# Nanobody mutations against a DUF4160 domain-containing protein

The target, a DUF4160 domain-containing protein from Actinomycetota: MSPRWATVGGAGLYFYASEPHQRPHVDVVGPDWNAKIALDTFEVLVSSGKVPPKVIRRTVELLREHQDEAIAAFHATGEHRFPGTLESGENDRD

The starting nanobody, numbered sequentially along its chain: QVQLQESGGGLVQPGGSLRLSCAASGLTVSTYHMGWFRQAPGKEREFVAMIASGTGSTDYADSVKGRFTISRDNGKNTVYLQMDSLKPEDTAVYYCAAAFVVWRDRRSESQYDSWGQGTQVTVSS

Co-folded model of the target and the binder:
Amino acid sequence: MSPRWATVGGAGLYFYASEPHQRPHVDVVGPDWNAKIALDTFEVLVSSGKVPPKVIRRTVELLREHQDEAIAAFHATGEHRFPGTLESGENDRD
Amino acid sequence: QVQLQESGGGLVQPGGSLRLSCAASGLTVSTYHMGWFRQAPGKEREFVAMIASGTGSTDYADSVKGRFTISRDNGKNTVYLQMDSLKPEDTAVYYCAAAFVVWRDRRSESQYDSWGQGTQVTVSS
């Protein structure tokens, strides 16, 4: 099980080991849903379940702010290294 | 409120060029996926080009690839469509569109929730 990199709206953000040529992305995992978001354009690449649009929007906002860290975490995981946790890994839920 | 205003359309001869502009307010063009679609008389609206948020990767319909170039100027909050080597089949109303999040299909008009009113491009000899 990959460690949680960050949290947004109760959903966990994770990096899983992937093929070396795969586009950098993050997995966003909720209780009964998930999504993959590209780290270069922030497009939702794949999703399953009832994905909350507000959580995805807030996730994209977080990823834009921390893009370099997220890309580094993706590559670290692909090299079988610990991706770390986002320094402000807790998300403020207002 | 989001507003998108297209300009730059007009009448041009085959082989000519036009540059369309889409001035945006109520959104930042660099953080949105921005696209151009077109609709010829009697046809469905079709994808022309898009520039994604973030790194600004681009995508083009096969029919315009190599002839049209989408770009953005973040300082002017404006997206452009440079149209070169224009053909009569490029005649259409061209629409600017925007989406904050794109779900799987960056070319589908259903992904874009903000639209301009369109600008007419006519290519005729």

All structures and binding changes here are computed predictions, not measurements.

## Trial 1: aspartate in place of Gly54, serine in place of Thr55

Problem: Do these CDR2 mutations reduce the binder's predicted affinity?

Solution: Yes, greatly, so the starting design remains the running best. Gly54 only grazes target Asp40 and Arg64, while Thr55 packs against Asp40 and shares a backbone hydrogen bond with it. The variant cannot be placed reliably. Repulsion between the new aspartate and target Asp40 may contribute.

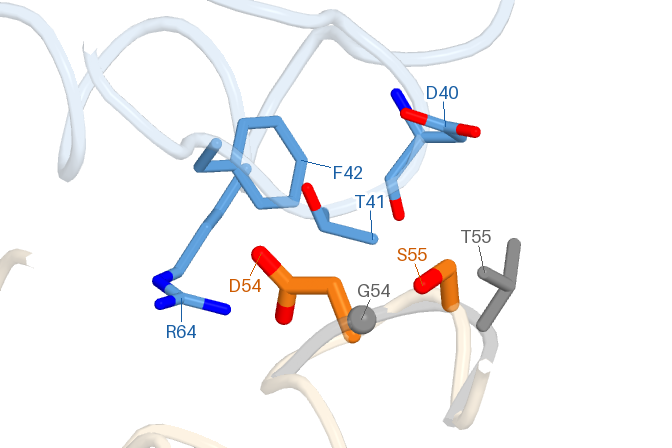
Asp54 and Ser55 overlaid on the earlier pose, with old side chains gray, new ones orange, and target Asp40, Thr41, Phe42 and Arg64 blue. These views use one predicted model apiece and draw its polar contacts as dashes; only those that persist from model to model count as bonds in the text.

## Trial 2: threonine in place of both Ser53 and Arg104

Problem: Is predicted binding tighter or looser after these CDR2 and CDR3 mutations?

Solution: Much looser, and both are dropped. Ser53 hydrogen-bonds to target Arg64 and the Thr41 backbone. Arg104 pairs backbones with target Val44 and lies against Leu45. No dependable pose emerges, and either threonine could be responsible.

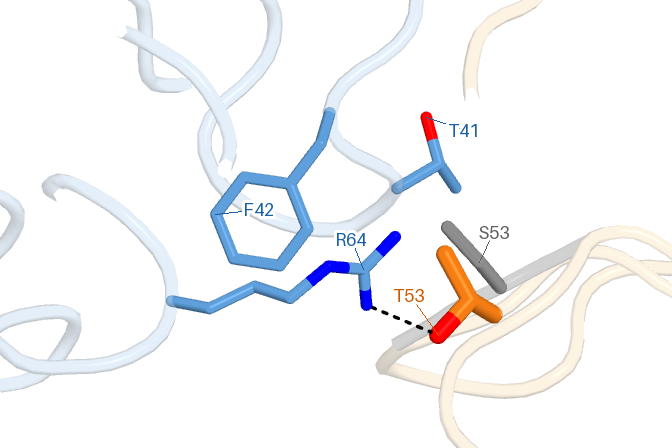
Thr53 with target Thr41, Phe42 and Arg64.

## Trial 3: asparagine in place of Gly54, isoleucine in place of Val102

Problem: Is this CDR2 and CDR3 variant predicted to bind more tightly than the running best?

Solution: Yes, and it becomes the running best. Unlike glycine, Asn54 hydrogen-bonds to the target's Asp40 backbone and packs against Phe42. Ile102 keeps valine's backbone bond to target Val44 and adds packing on Glu43. Binder Thr55 loses its backbone bond to Asp40 but gains contact with target Thr41. Both larger side chains plausibly fill unused space.

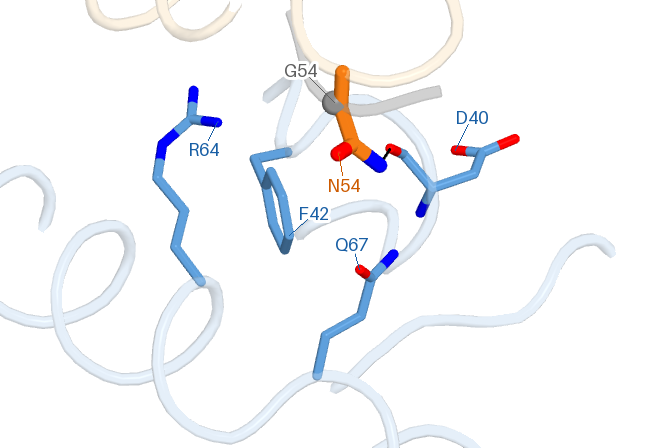
Asn54 with target Asp40, Phe42, Arg64 and Gln67.

## Trial 4: glutamate in place of Tyr32, serine in place of Ile102

Problem: By best estimate, do these CDR1 and CDR3 mutations strengthen, weaken or preserve binding?

Solution: They weaken it, by this estimate, and are discarded. The binder adopts a different pose. Tyr32 brushes target Arg57, but Glu32 finds no stable partner. Ser102 gives up target Glu43 and Val44 for a backbone bond to Thr7. Isoleucine's nonpolar bulk may help hold the original pose.

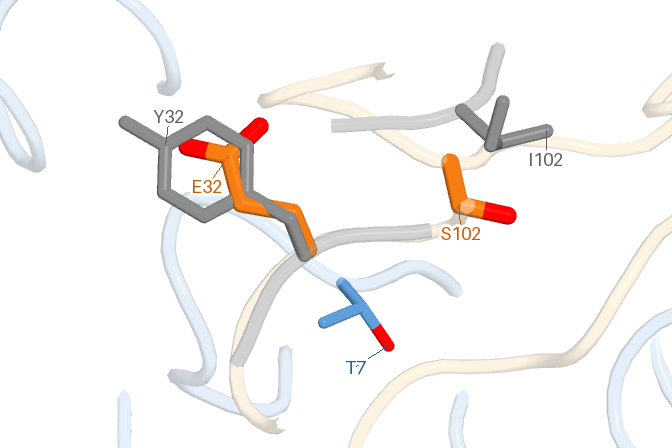
Ser102 and Glu32 with target Thr7, the old binder overlaid on the new pose.

## Trial 5: tyrosine in place of Phe100, phenylalanine in place of Trp103

Problem: Is this CDR3 pair a good or bad idea for predicted binding?

Solution: Good: predicted affinity rises, and both are kept. Tyr100 covers the same target helix residues as before, Arg57, Val60 and Glu61. Phe103 retains tryptophan's contacts with target Val44, Val51 and Ile56, while binder Ile102 slips off target Glu43. These contacts do not explain the gain, though a hydroxyl may suit the charged surroundings of position 100.

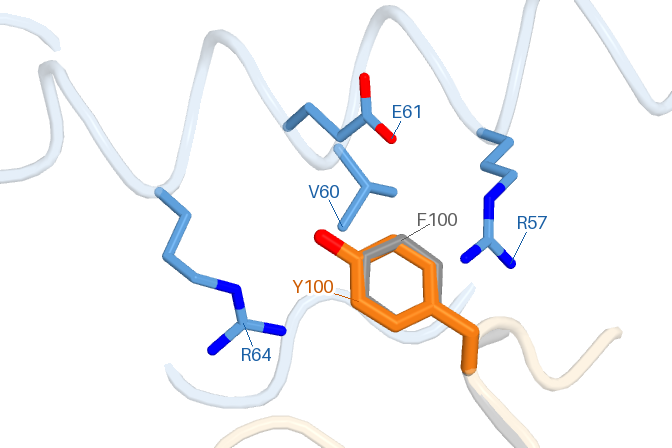
Tyr100 with target Arg57, Val60, Glu61 and Arg64.

## Trial 6: histidine in place of Tyr100, tryptophan in place of Arg104

Problem: Do these CDR3 mutations lower predicted affinity?

Solution: Yes, sharply, and neither is kept. Tyr100 rests on the target helix, and Arg104 engages target Val44 and Leu45, now with a hydrogen bond to Ser47 too. The variant's pose is uncertain. Histidine may cover the helix poorly, or tryptophan may fit badly.

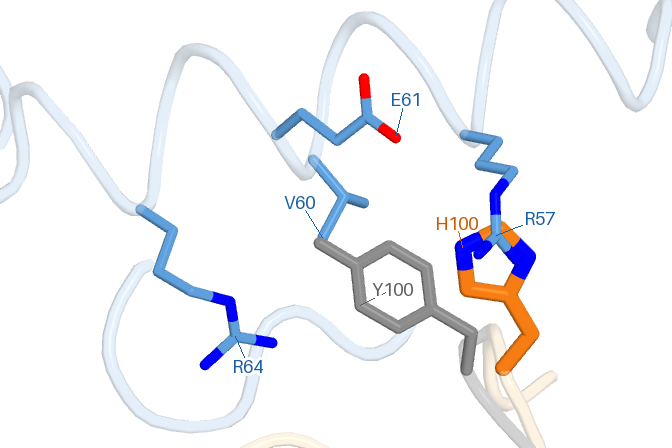
His100 overlaid on the earlier pose, with target Arg57, Val60, Glu61 and Arg64.

## Trial 7: glutamine in place of Ser57, leucine in place of Phe103

Problem: Tighter or looser modelled binding after these CDR2 and CDR3 mutations?

Solution: Looser, so the running best stands. Ser57 skims target Thr41, and Gln57 likewise only skims Arg23, Thr41 and Glu43. Leu103 keeps target Ile56 and reaches Pro53, but leaves Val44 and Val51. Binder Arg104 loses its backbone bond to Val44, and Thr55 its packing on Thr41. A flat ring probably spans this nonpolar patch better than leucine.

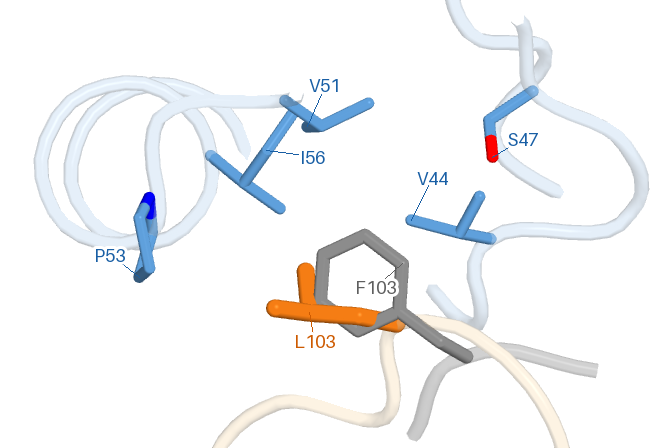
Leu103 with target Val44, Ser47, Val51, Pro53 and Ile56.

## Trial 8: asparagine in place of Ile102, tryptophan in place of Arg104

Problem: Should this CDR3 variant bind more tightly than the running best?

Solution: No, it is predicted to bind far less tightly and is set aside. Both original residues form backbone hydrogen bonds with target Val44, and the variant has no trustworthy pose. Tryptophan at 104 appears in a second large loss, suggestive but not conclusive.

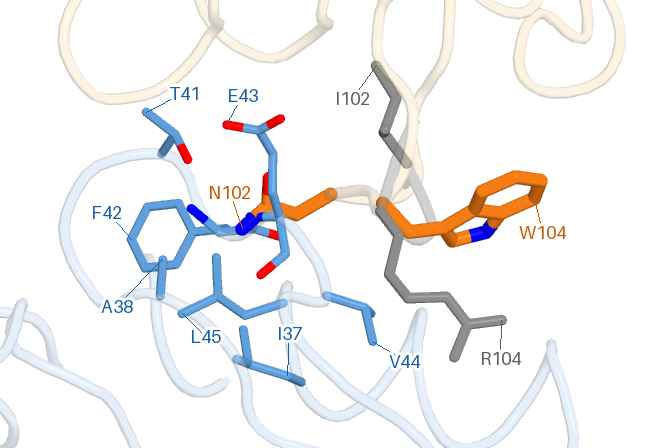
Trp104 and Asn102 overlaid on the earlier pose, with target Thr41, Phe42, Glu43, Val44 and Leu45.

## Trial 9: arginine in place of Asn54, tyrosine in place of Thr55

Problem: Are these CDR2 mutations estimated to strengthen, weaken or preserve binding?

Solution: They weaken it greatly, by this estimate, and are dropped. Asn54 and Thr55 nestle against the target loop from Asp40 to Phe42. With two much larger side chains there, no clear pose is found, perhaps through crowding.

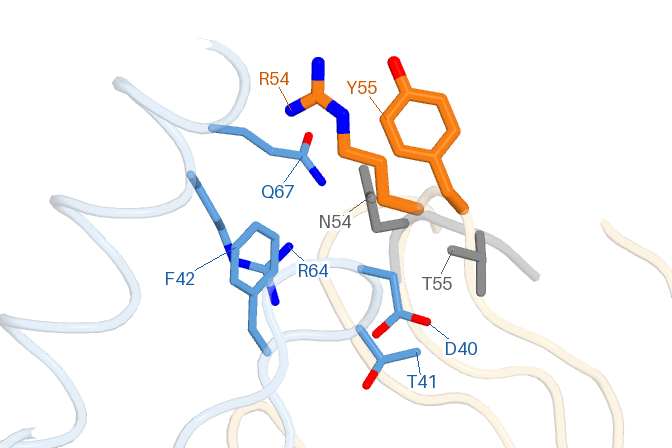
Arg54 and Tyr55 with target Asp40, Thr41, Phe42, Arg64 and Gln67.

## Trial 10: asparagine in place of Tyr32, leucine in place of Asn54

Problem: Good or bad for expected binding, this CDR1 and CDR2 pair?

Solution: Bad: expected binding drops steeply, and the running best stays. Tyr32 now hydrogen-bonds to target Arg57, and Asn54 to the Asp40 backbone. The variant cannot be positioned with confidence. Asparagine may be too short to replace tyrosine, and leucine's side chain cannot hydrogen-bond.

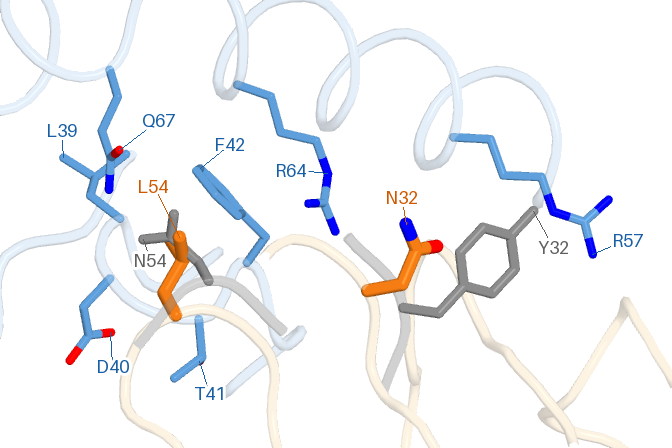
Leu54 and Asn32 with target Asp40, Phe42, Arg57 and Arg64.

## Trial 11: alanine in place of Ile102, lysine in place of Arg106

Problem: Do these CDR3 mutations reduce computed affinity?

Solution: Yes, severely, and both are discarded. Ile102 pairs backbones with target Val44, and Arg106 forms a salt bridge with target Glu43. The variant yields no reliable pose despite keeping the positive charge. Isoleucine's bulk, arginine's broad charged tip, or both may matter.

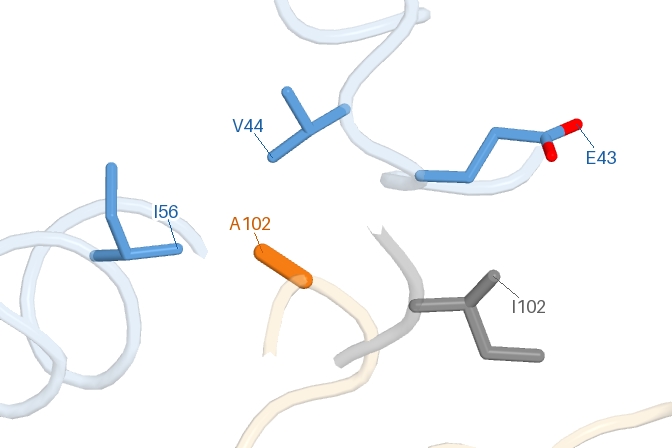
Ala102 with target Glu43, Val44 and Ile56.

## Trial 12: threonine in place of Ala52, proline in place of Arg104

Problem: Tighter or looser predicted binding after these CDR2 and CDR3 mutations?

Solution: Tighter, giving a new running best. Thr52 extends alanine's packing on target Thr41 to Glu43. Pro104, lacking a backbone NH, loses arginine's hydrogen bonds and only grazes target Val44, Leu45 and Val46. Binder Ile102 regains target Glu43, Phe103 trades target Ile56 for Ser47, and His33 leaves target Thr41. Threonine may fill a gap while proline stiffens the loop, but their effects cannot be separated.

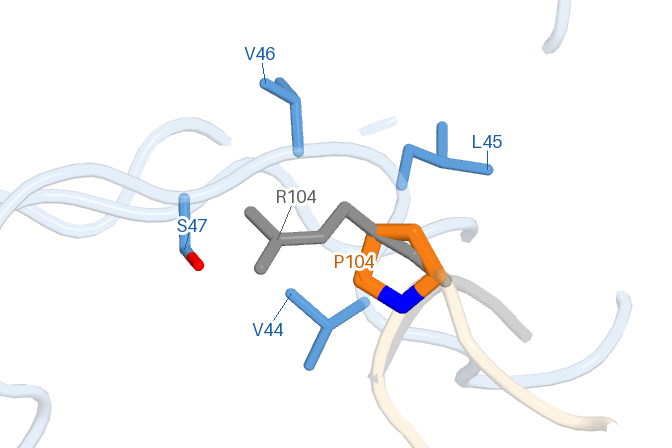
Pro104 with target Val44, Leu45, Val46 and Ser47.

## Trial 13: glutamine in place of Thr31, tyrosine in place of Pro104

Problem: Does this CDR1 and CDR3 variant bind more tightly than the running best, as modelled?

Solution: No, less tightly as modelled, so it is dropped. Gln31 keeps threonine's backbone bond and packing with target Arg64. Tyr104 touches far more than proline, hydrogen-bonding to target Val44 and Ser47 and packing on Leu45 and Val46. Binder His33 regains target Thr41, and Phe103 swaps Ser47 for Ile56. However, Val101 loses target Arg57, Ile102 loses Glu43, and Arg106 nears the like-charged target Arg23. The extra contacts may come at the neighbours' expense.

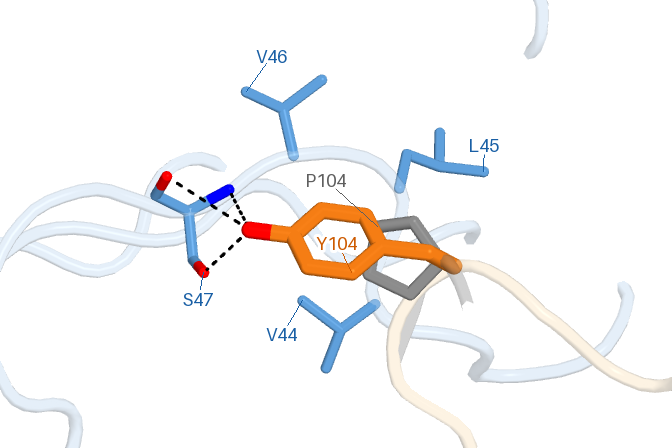
Tyr104 with target Val44, Leu45, Val46 and Ser47.

## Trial 14: glutamine in place of Ser53, leucine in place of Val101

Problem: What is the best estimate for these CDR2 and CDR3 mutations: stronger, weaker or unchanged binding?

Solution: Much weaker, by this estimate, and neither is kept. Gln53 retains the bond to target Arg64 and touches Phe42, but loses serine's bond to the Thr41 backbone. Leu101 adds target Pro53 to valine's Ile56 and Arg57. Binder His33 and Ile102 both leave target Glu43, and Phe103 leaves Ser47. The longer side chains may nudge the binder out of place.

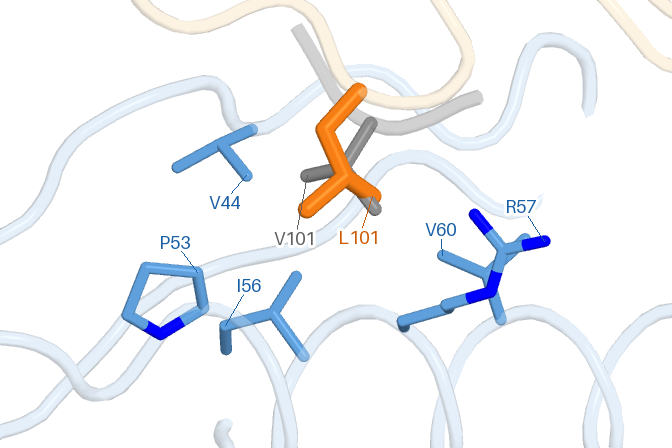
Leu101 with target Val44, Pro53, Ile56, Arg57 and Val60.

## Trial 15: asparagine in place of Ser53, histidine in place of Phe103

Problem: Is this CDR2 and CDR3 pair good or bad for predicted binding?

Solution: Bad: predicted binding falls sharply, and the running best stands. Ser53 links target Thr41 and Arg64, while Phe103 covers target Val44, Ser47 and Val51. No convincing pose remains. Position 53 may have room only for serine, and polar histidine probably suits the valines poorly.

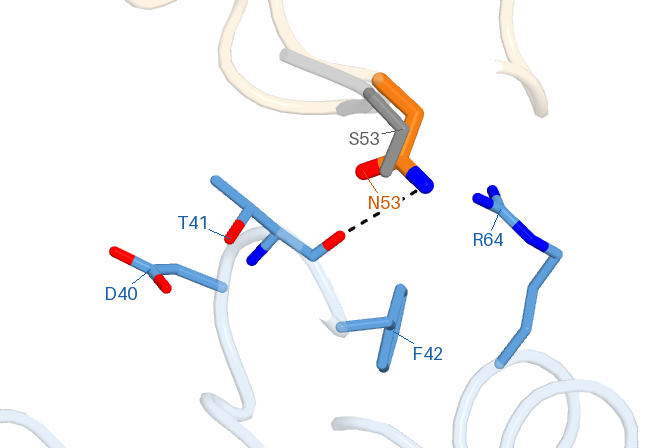
Asn53 with target Asp40, Thr41, Phe42 and Arg64.

## Trial 16: phenylalanine in place of Asn54, glutamine in place of Arg106

Problem: Do these CDR2 and CDR3 mutations reduce expected affinity?

Solution: Yes, heavily, and both are dropped. Phenylalanine cannot reproduce Asn54's hydrogen bond to target Asp40, nor neutral glutamine Arg106's salt bridge to target Glu43. Either loss could explain why the pose becomes uncertain.

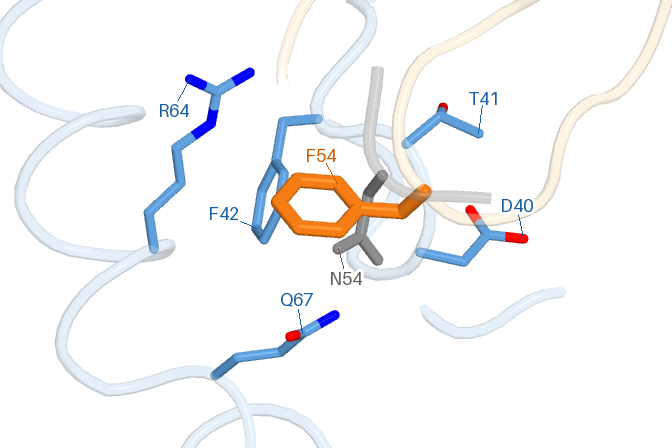
Phe54 with target Asp40, Thr41, Phe42, Arg64 and Gln67.

## Trial 17: isoleucine in place of Pro104, tryptophan in place of Arg106

Problem: Tighter or looser computed binding after these CDR3 mutations?

Solution: Far looser, so neither is kept. Ile104 restores the backbone bond to target Val44 and packs on Leu45. But Trp106 makes no lasting contact where arginine paired with target Glu43, and binder Ile102 also leaves Glu43. The lost salt bridge is a plausible cause.

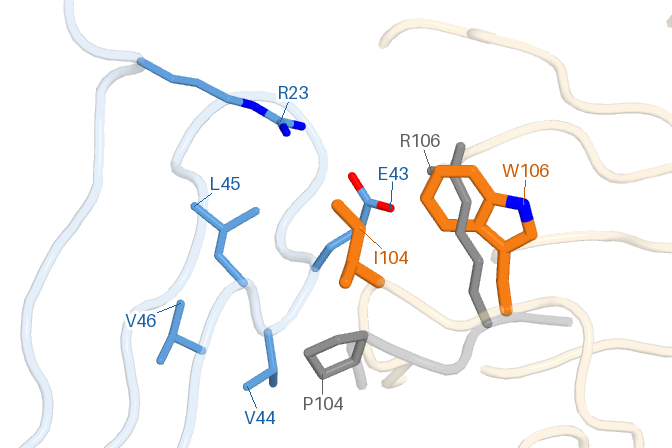
Ile104 and Trp106 with target Arg23, Glu43, Val44, Leu45 and Val46.

## What this target wants from a binder

The overall best comes from trial 12 and carries the mutations of trials 3, 5 and 12. It has a confidently modelled interface and is predicted to bind far better than the start.

Its sequence: QVQLQESGGGLVQPGGSLRLSCAASGLTVSTYHMGWFRQAPGKEREFVAMITSNTGSTDYADSVKGRFTISRDNGKNTVYLQMDSLKPEDTAVYYCAAAYVIFPDRRSESQYDSWGQGTQVTVSS

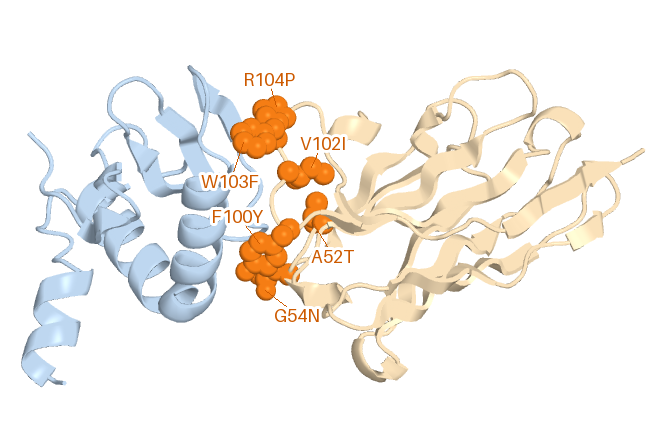
The final complex, with the target pale blue, the binder pale orange, and side chains that differ from the start as orange spheres.

Mutations always come in pairs here, so preferences at single positions are inferences.

Along the target loop from Asp40 to Glu43, the predictions favor compact, polar CDR2 residues: Thr52 and Thr55 for packing, Ser53 to link target Thr41 and Arg64, and Asn54 to bond with the Asp40 backbone. In CDR1, Thr31 meets target Arg64, Tyr32 bonds to Arg57, and His33 rests on Glu43.

In CDR3, they favor aromatic Tyr100 on the target helix, branched nonpolar Val101 against target Ile56 and Arg57, Ile102 pairing backbones with target Val44, and the Phe103 ring over target Val44 and Val51. Arg106 supplies the salt bridge to target Glu43. Pro104 belongs to the best design despite its scant contact, so more contacts need not mean better predicted binding.

The predictions disfavor anything larger than serine at binder position 53, charged or bulky nonpolar residues at 54, small or polar residues at 102, leucine or histidine at 103, tryptophan at 104, and replacing Tyr32 or Arg106.